# A helical minibinder against NusB

The target is NusB, a transcription antitermination protein from Hyphomonas neptunium.

Target sequence: MTQEMPFDVTRARRAGARLAAVQALYEMEQTEKSARATIREFMEDRLGLGPDGTPVEDADPDLFKSIVNSVVEHQAKIDTAILARLAEGWKLTRLDATMRALLRAGAAEFIAHQELSDAIILSEYVSLAHDFFDEGDAKFANAVLQNMGRDLRA

Starting binder, 68 residues: SIMGLVILVFKVLNRAELSKEDFREAKAEAERLFEAAKKADGFSTEEKSELIYELFNLLKFILRNDRR

Here is the predicted structure of the unmutated complex.
């Protein structure tokens, strides 16, 4: 059964999926769990649950899975694109781990979701960066994402 | 330290005013604990997963209560 949703509800579901994807990618890096195991965990036990285990938000499960799987599928391309935007001599490991997860998720969306404009993807991930970081780090994320959108979709 | 994370959880349970800076401090403490755990067999994979889950739940709590 196809559910028709208002635009604002659909956007909220996509925002929830993006936050969950960043969380999943961060967890995968800290724990070394596979994408498959992490996606299963989220789909079964975490997506849409609050801190007390009650349902609190809805997240688009297809977008969530697409982002996490696309990061793994295109990892080399994504990490190369991120590295190209760091100062000379920097390594990816010098980034904050949450920043690295956010940039990977954004890059994956640029690759996997050609139906969405660069501006939409950029806007959503910059908004998410402001949730995690101060203004200086959010501006850094904005600059990197903007350039990656151009590079990955050229 | 673990004590930093315990204090942050206490703040949440007492509904103290929390900010994005508190989230960033909690994340920094969690990462220091993970680094130290490499030396001392501190956290299992499941324990790391649970701490990360709670850390991001803290962020969600802060964002839901953040008024504009």
């Amino acid at each position: 059964m196809t559910q028709e949703m208002p635009f604002d509800v659909t956007r909220a579901r996509r925002a929830g999926a993006r936050l969950a994807a960043v969380q999943a990618l961060y967890e995968m890096e800290q724990t070394e769990k596979s994408a498959r195991a992490t996606i299963r965990e989220f789909m079964e036990d975490r997506l849409g649950l609050g801190p007390d285990g009650t349902p609190v938000e809805d997240a688009d499960p297809d977008l969530f899975k697409s982002i996490v799987n696309s990061v793994v599928e295109h990892q080399a391309k994504i990490d190369t694109a991120i590295l190209a935007r760091l100062a000379e001599g920097w390594k990816l490991t010098r980034l904050d781990a949450t920043m690295r997860a956010l940039l990977r998720a954004g890059a994956a969306e640029f690759i996997a979701h050609q139906e969405l404009s660069d501006a939409i993807i950029l806007s959503e991930y910059v908004s998410l960066a402001h949730d995690f970081f101060d203004e200086g780090d959010a501006k850094f994320a904005n600059a990197v994402l903007q350039n990656m959108g151009r590079d990955l979709r050229a | 330290s673990i004590m930093g994370l315990v204090i942050l959880v206490f703040k949440v349970l007492n509904r103290a005013e929390l900010s994005k800076e508190d989230f960033r401090e909690a994340k920094a403490e969690a990462e220091r604990l993970f680094e130290a755990a490499k030396k001392a067999d501190g956290f299992s994979t499941e324990e790391k997963s649970e701490l990360i889950y709670e850390l991001f739940n803290l962020l969600k709590f802060i964002l839901r209560n953040d008024r504009r």

The site on NusB combines helical residues, including Leu19, Gln23, Tyr26, Glu27, Arg46, Asp131 and Phe132, with loop residues such as Glu57 and Phe133. Every structure and binding effect described here is computed, not measured. Each mutant makes one swap in the binder and is compared with the parent sequence, the best design up to that point.

## The face around NusB's Tyr26 and Phe132

Q: The binder's Phe56, on helix 3, lies against the target's Gln23, Tyr26 and Phe132. What does swapping phenylalanine 56 to tyrosine do?

A: Predicted affinity decreases sharply, and no reliable pose emerges. Tyrosine adds only a hydroxyl, which may lack room or a hydrogen-bond partner here.

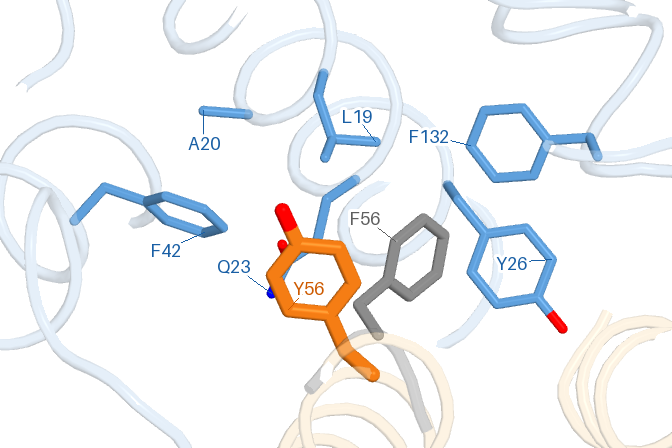
Phenylalanine 56 to tyrosine on the parent's pose, near target Gln23, Tyr26 and Phe132, with the old side chain gray, the new one orange and target residues blue. Each close-up shows one of several predicted models, with close polar atoms joined by dashes; a bond that most other predictions lack is treated as absent in the text.

Q: On the same helix, Leu59 touches the target's Phe132. How does leucine 59 to glutamine fare?

A: The mutant is expected to be a much weaker binder, and its placement is uncertain. A polar amide is probably a poor substitute for hydrocarbon against that ring.

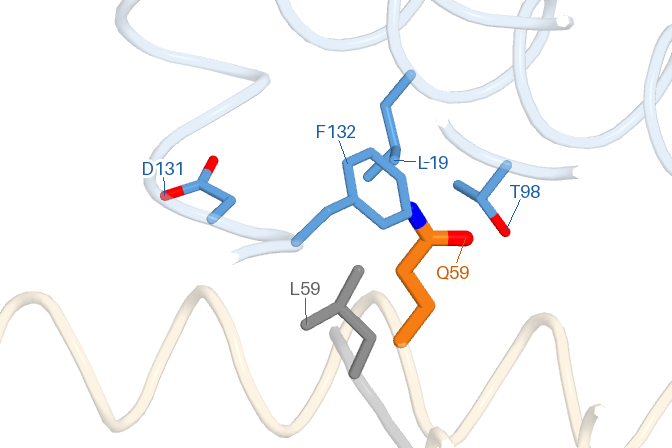
Leucine 59 to glutamine on the parent's pose, near target Leu19, Asp131 and Phe132.

Q: Glu31, on binder helix 2, rests against and hydrogen-bonds to the target's Tyr26, close to the like-charged Asp96. What about glutamate 31 to aspartate?

A: The swap is predicted to be harmless but is not kept. The shorter acid retains the hydrogen bond and the nearby like charge while losing the packing. Hydrogen bonds gained by binder Arg24 and Lys27, against a loss at Lys20, may even things out.

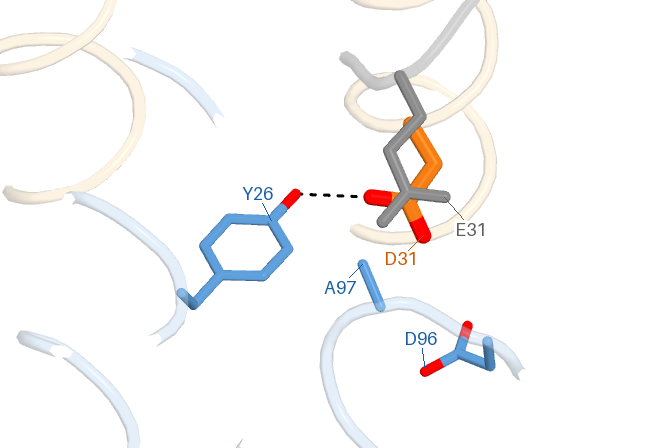
Glutamate 31 to aspartate, with target Tyr26, Asp96 and Ala97.

Q: Back among the target's Gln23, Tyr26 and Phe132, what follows from phenylalanine 56 to glutamine?

A: It is predicted to be very harmful, leaving no dependable model of the complex. Together with the tyrosine result, this suggests a place for a wholly nonpolar ring.

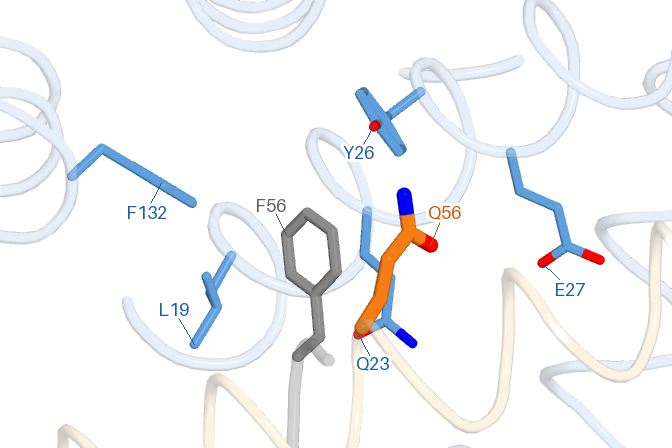
Phenylalanine 56 to glutamine on the parent's pose, near target Gln23, Tyr26 and Phe132.

## Along binder helices 2 and 3

Q: Arg24, on helix 2, leans on the target's Phe133. What is the effect of arginine 24 to phenylalanine?

A: Predicted affinity decreases. The new ring touches both Phe132 and Phe133, and binder Lys27 gains a hydrogen bond to target Thr98, so the contacts do not explain the decline. A rigid, nonpolar group may simply fit this spot poorly.

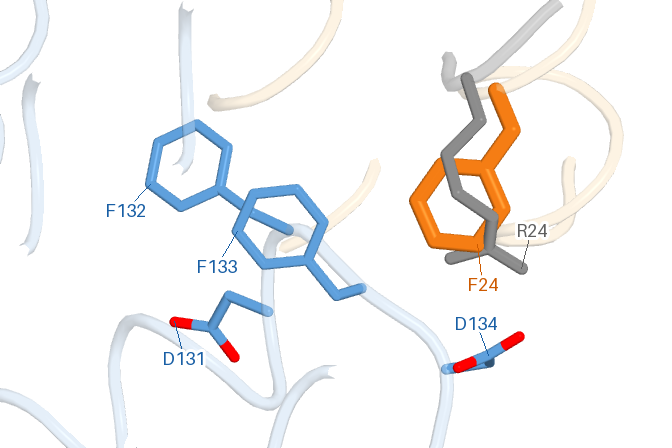
Arginine 24 to phenylalanine, beside target Phe132, Phe133 and Asp134.

Q: Glu54, on helix 3, has no lasting contact with NusB. Does glutamate 54 to glutamine matter?

A: Predicted affinity is about the same, and the parent stays. Gln54 also stays clear of the target, so the charge here seems unimportant, although binder Glu31 loses its packing against target Tyr26.

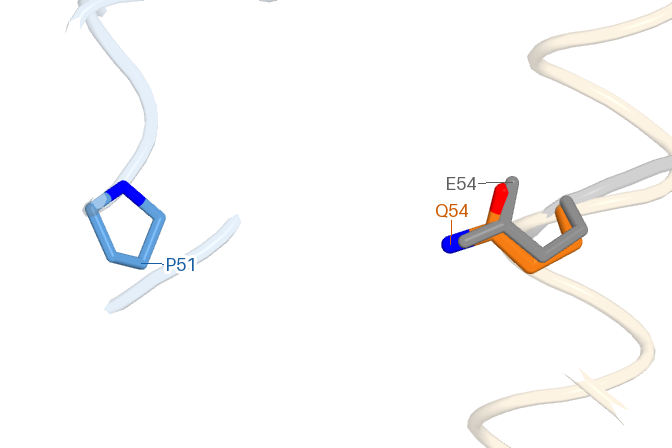
Glutamate 54 to glutamine, near target Pro51.

Q: Late in helix 3, Leu63 sits against the target's Asp131. What comes of leucine 63 to glycine?

A: A far weaker binder is expected, with no clear docking position. Glycine removes the packing side chain and tends to loosen helices, and either effect could be responsible.

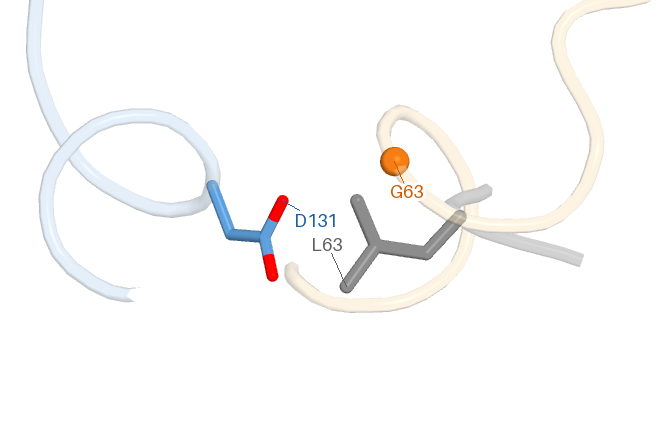
Leucine 63 to glycine, beside target Asp131.

Q: Lys60, on helix 3, contacts the target's Leu19 and forms a salt bridge with its Glu57. How does lysine 60 to phenylalanine compare?

A: Predicted affinity decreases steeply, and the pose becomes unreliable. Lysine offers a flexible hydrocarbon stem for the leucine and a positive tip for the acid. A ring cannot pair with that charge and may crowd its neighbours.

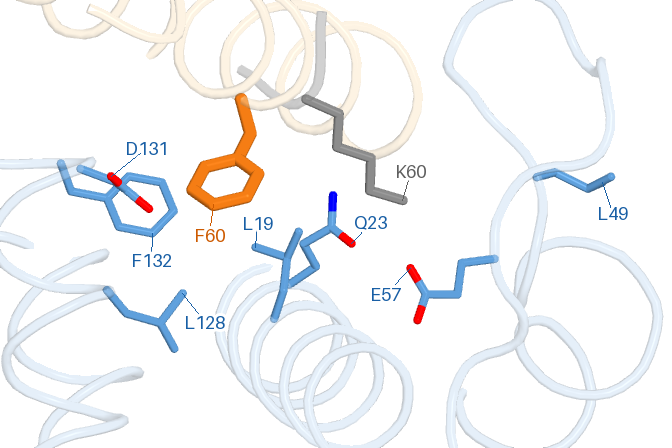
Lysine 60 to phenylalanine, near target Leu19, Gln23 and Glu57.

## Binder helix 2, from NusB's Phe133 to Tyr26

Q: With Arg24 still lying against the target's Phe133, what does arginine 24 to glutamine bring?

A: Predicted affinity increases, and this mutant becomes the parent sequence. Gln24 keeps the Phe133 contact and hydrogen-bonds to the backbone of target Phe132. Binder Lys20 trades its packing on Asp131 for packing and a backbone hydrogen bond at Phe133, while Lys27 bonds to Thr98. A compact polar side chain probably suits this backbone better than arginine or phenylalanine does.

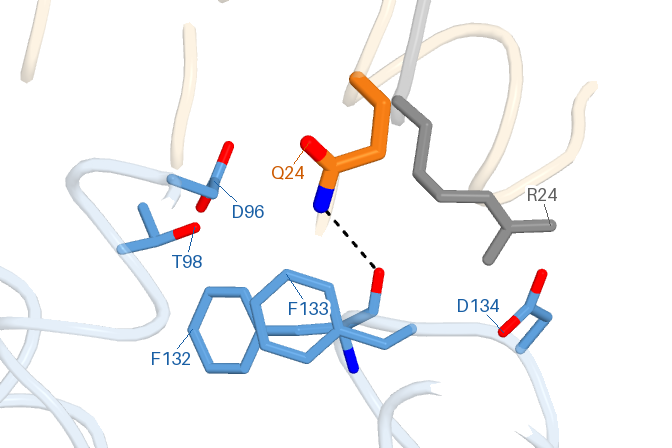
Arginine 24 to glutamine, with target Thr98, Phe132 and Phe133.

Q: Lys20 now hydrogen-bonds to the backbone of the target's His130 and Phe133 and touches the latter residue's ring or flank. What happens with lysine 20 to phenylalanine?

A: The swap is predicted to be strongly harmful, and no convincing pose remains. The ring cannot make those hydrogen bonds, and its nonpolar bulk may be awkward here.

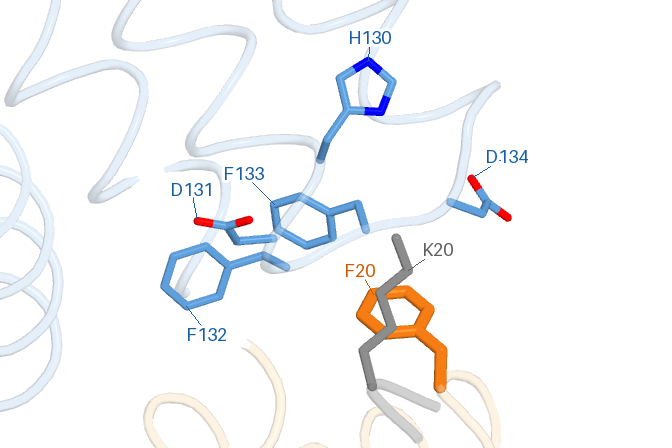
Lysine 20 to phenylalanine on the parent's pose, near target His130, Asp131 and Phe133.

Q: In this parent, Glu31 still rests against and hydrogen-bonds to the target's Tyr26. How does glutamate 31 to aspartate fare here?

A: This time the mutant is expected to be a much weaker binder. Asp31 holds the hydrogen bond but loses the packing and lies near the negative target Asp96. Binder Lys48 gains a hydrogen bond, while Gln24 leaves target Phe133, Lys27 leaves Tyr26, and Glu50 loses its salt bridge to Arg46. Those wider losses may be the cause, since the same local contacts were tolerated in the earlier parent.

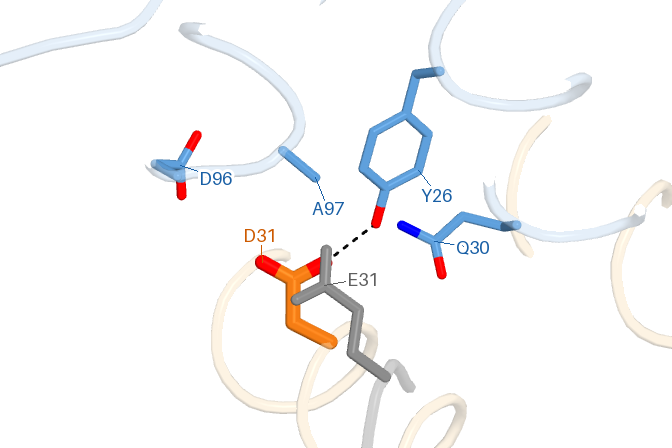
Glutamate 31 to aspartate, with target Tyr26, Gln30 and Asp96.

## Across the binder's three helices

Q: Phe10, on helix 1, makes no steady contact with NusB. What about phenylalanine 10 to tyrosine?

A: It is predicted to be harmless and is not adopted. Tyr10 likewise stays off the target, which probably explains why its hydroxyl matters little.

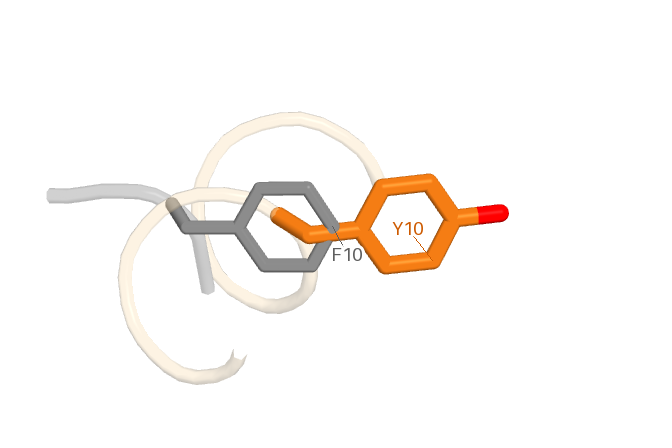
Phenylalanine 10 to tyrosine, with no target residue close enough to draw.

Q: Returning to Leu59 and its contact with the target's Phe132, what does leucine 59 to phenylalanine do?

A: Predicted affinity barely moves, so leucine stays. The ring reaches target Leu19 and Asp131 as well as Phe132. Given the glutamine result, nonpolar character seems to matter more here than extra size.

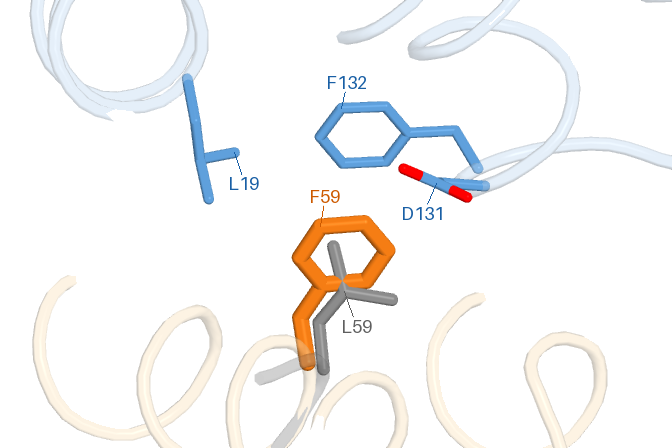
Leucine 59 to phenylalanine, with target Leu19, Asp131 and Phe132.

Q: Lys20 still touches the target's Phe133 and bonds to the backbone there and at His130. What follows from lysine 20 to glutamate?

A: Predicted affinity increases greatly, and this mutant becomes the parent sequence. The pose shifts, leaving Glu20 without steady target contact. On helix 2, Phe23 and Gln24 let go of the target's Phe132 and Phe133. Helix 1 moves in: Ser1 and Leu5 meet target Tyr26, and Leu8 meets Thr98.

A negative charge may disfavor the old arrangement beside the target's Asp131 and Asp134, letting a more hydrophobic face take over. Merely removing lysine seems insufficient, since phenylalanine brings no such gain.

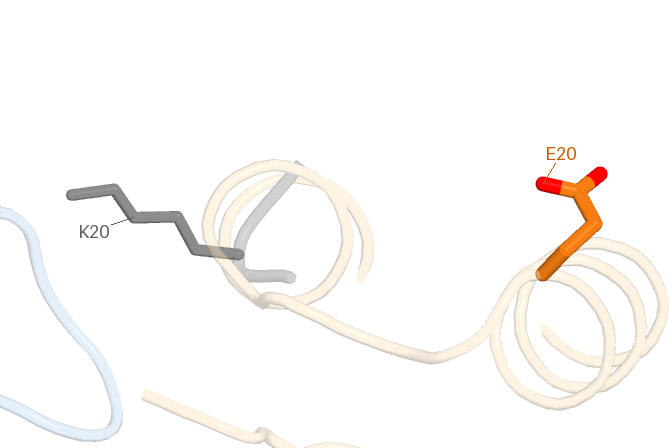
Lysine 20 to glutamate, with the old binder laid onto the new pose and no target residue close enough to draw.

## Binder helix 3 near NusB's Glu27 and Arg46

Q: The binder's Tyr53 lies along the target's Arg46. What is the effect of tyrosine 53 to arginine?

A: The mutant is expected to bind about as well, and the parent stays. Arg53 forms a salt bridge with target Asp45, but binder Glu50 loses its bridge to Arg46 and Ser49 its packing against Glu27. The gain and losses plausibly cancel.

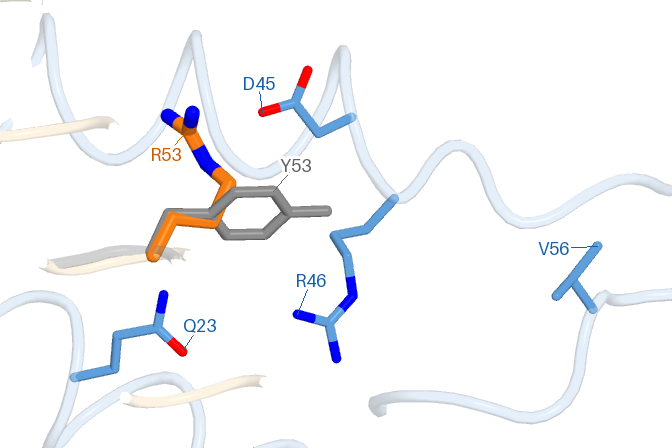
Tyrosine 53 to arginine, with target Asp45 and Arg46.

Q: The binder's Ser49 touches and hydrogen-bonds to the target's Glu27. How does serine 49 to threonine compare?

A: The swap is predicted to be harmless and is not carried forward. Thr49 keeps the contact without the hydrogen bond, suggesting that bond is dispensable.

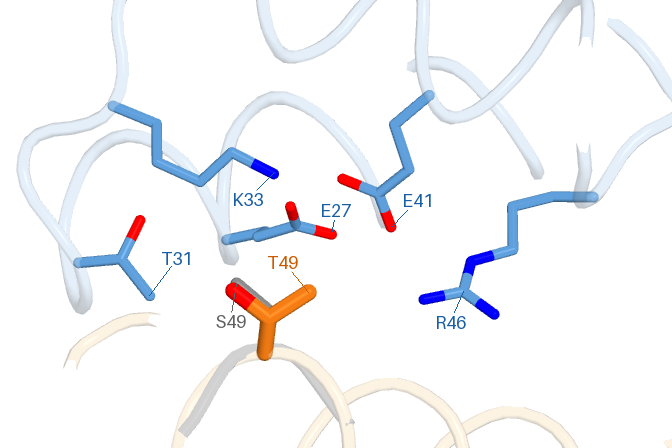
Serine 49 to threonine, with target Glu27, Thr31 and Arg46.

## The whole interface

The best design carries arginine 24 to glutamine and lysine 20 to glutamate. It is expected to be a much stronger binder than the start, and its interface is modelled with confidence.

Final sequence: SIMGLVILVFKVLNRAELSEEDFQEAKAEAERLFEAAKKADGFSTEEKSELIYELFNLLKFILRNDRR

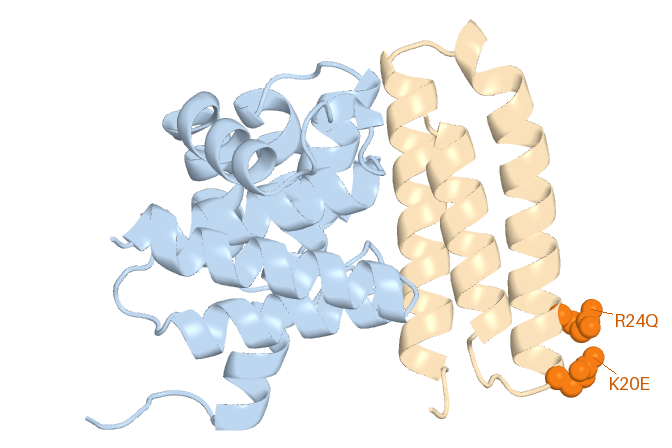
The final complex, with the target pale blue, the binder pale orange and the swapped side chains as orange spheres.

Against NusB, the predictions favor a nonpolar core on binder helix 3: phenylalanine at 56 against target Gln23 and Tyr26, leucine or phenylalanine at 59 against Phe132, and leucine at 63 against Asp131. Beside them, they favor lysine at 60, which spans target Leu19, Gln23 and Glu57. Binder positions 49 and 53 appear more forgiving.

In the final model, the binder's Leu5, Leu8 and Val12 on helix 1 cover the target's aromatic patch, and Arg15 bonds to the backbone of Phe132, though no swap tests these positions. Glutamate at binder position 20 favors this pose without touching the target, whereas glutamine at 24 shows its predicted benefit in the earlier pose.

The predictions argue against polar groups at binder positions 56 and 59, glycine at 63, phenylalanine at 20, 24 or 60, and aspartate at 31, whose effect depends on the parent.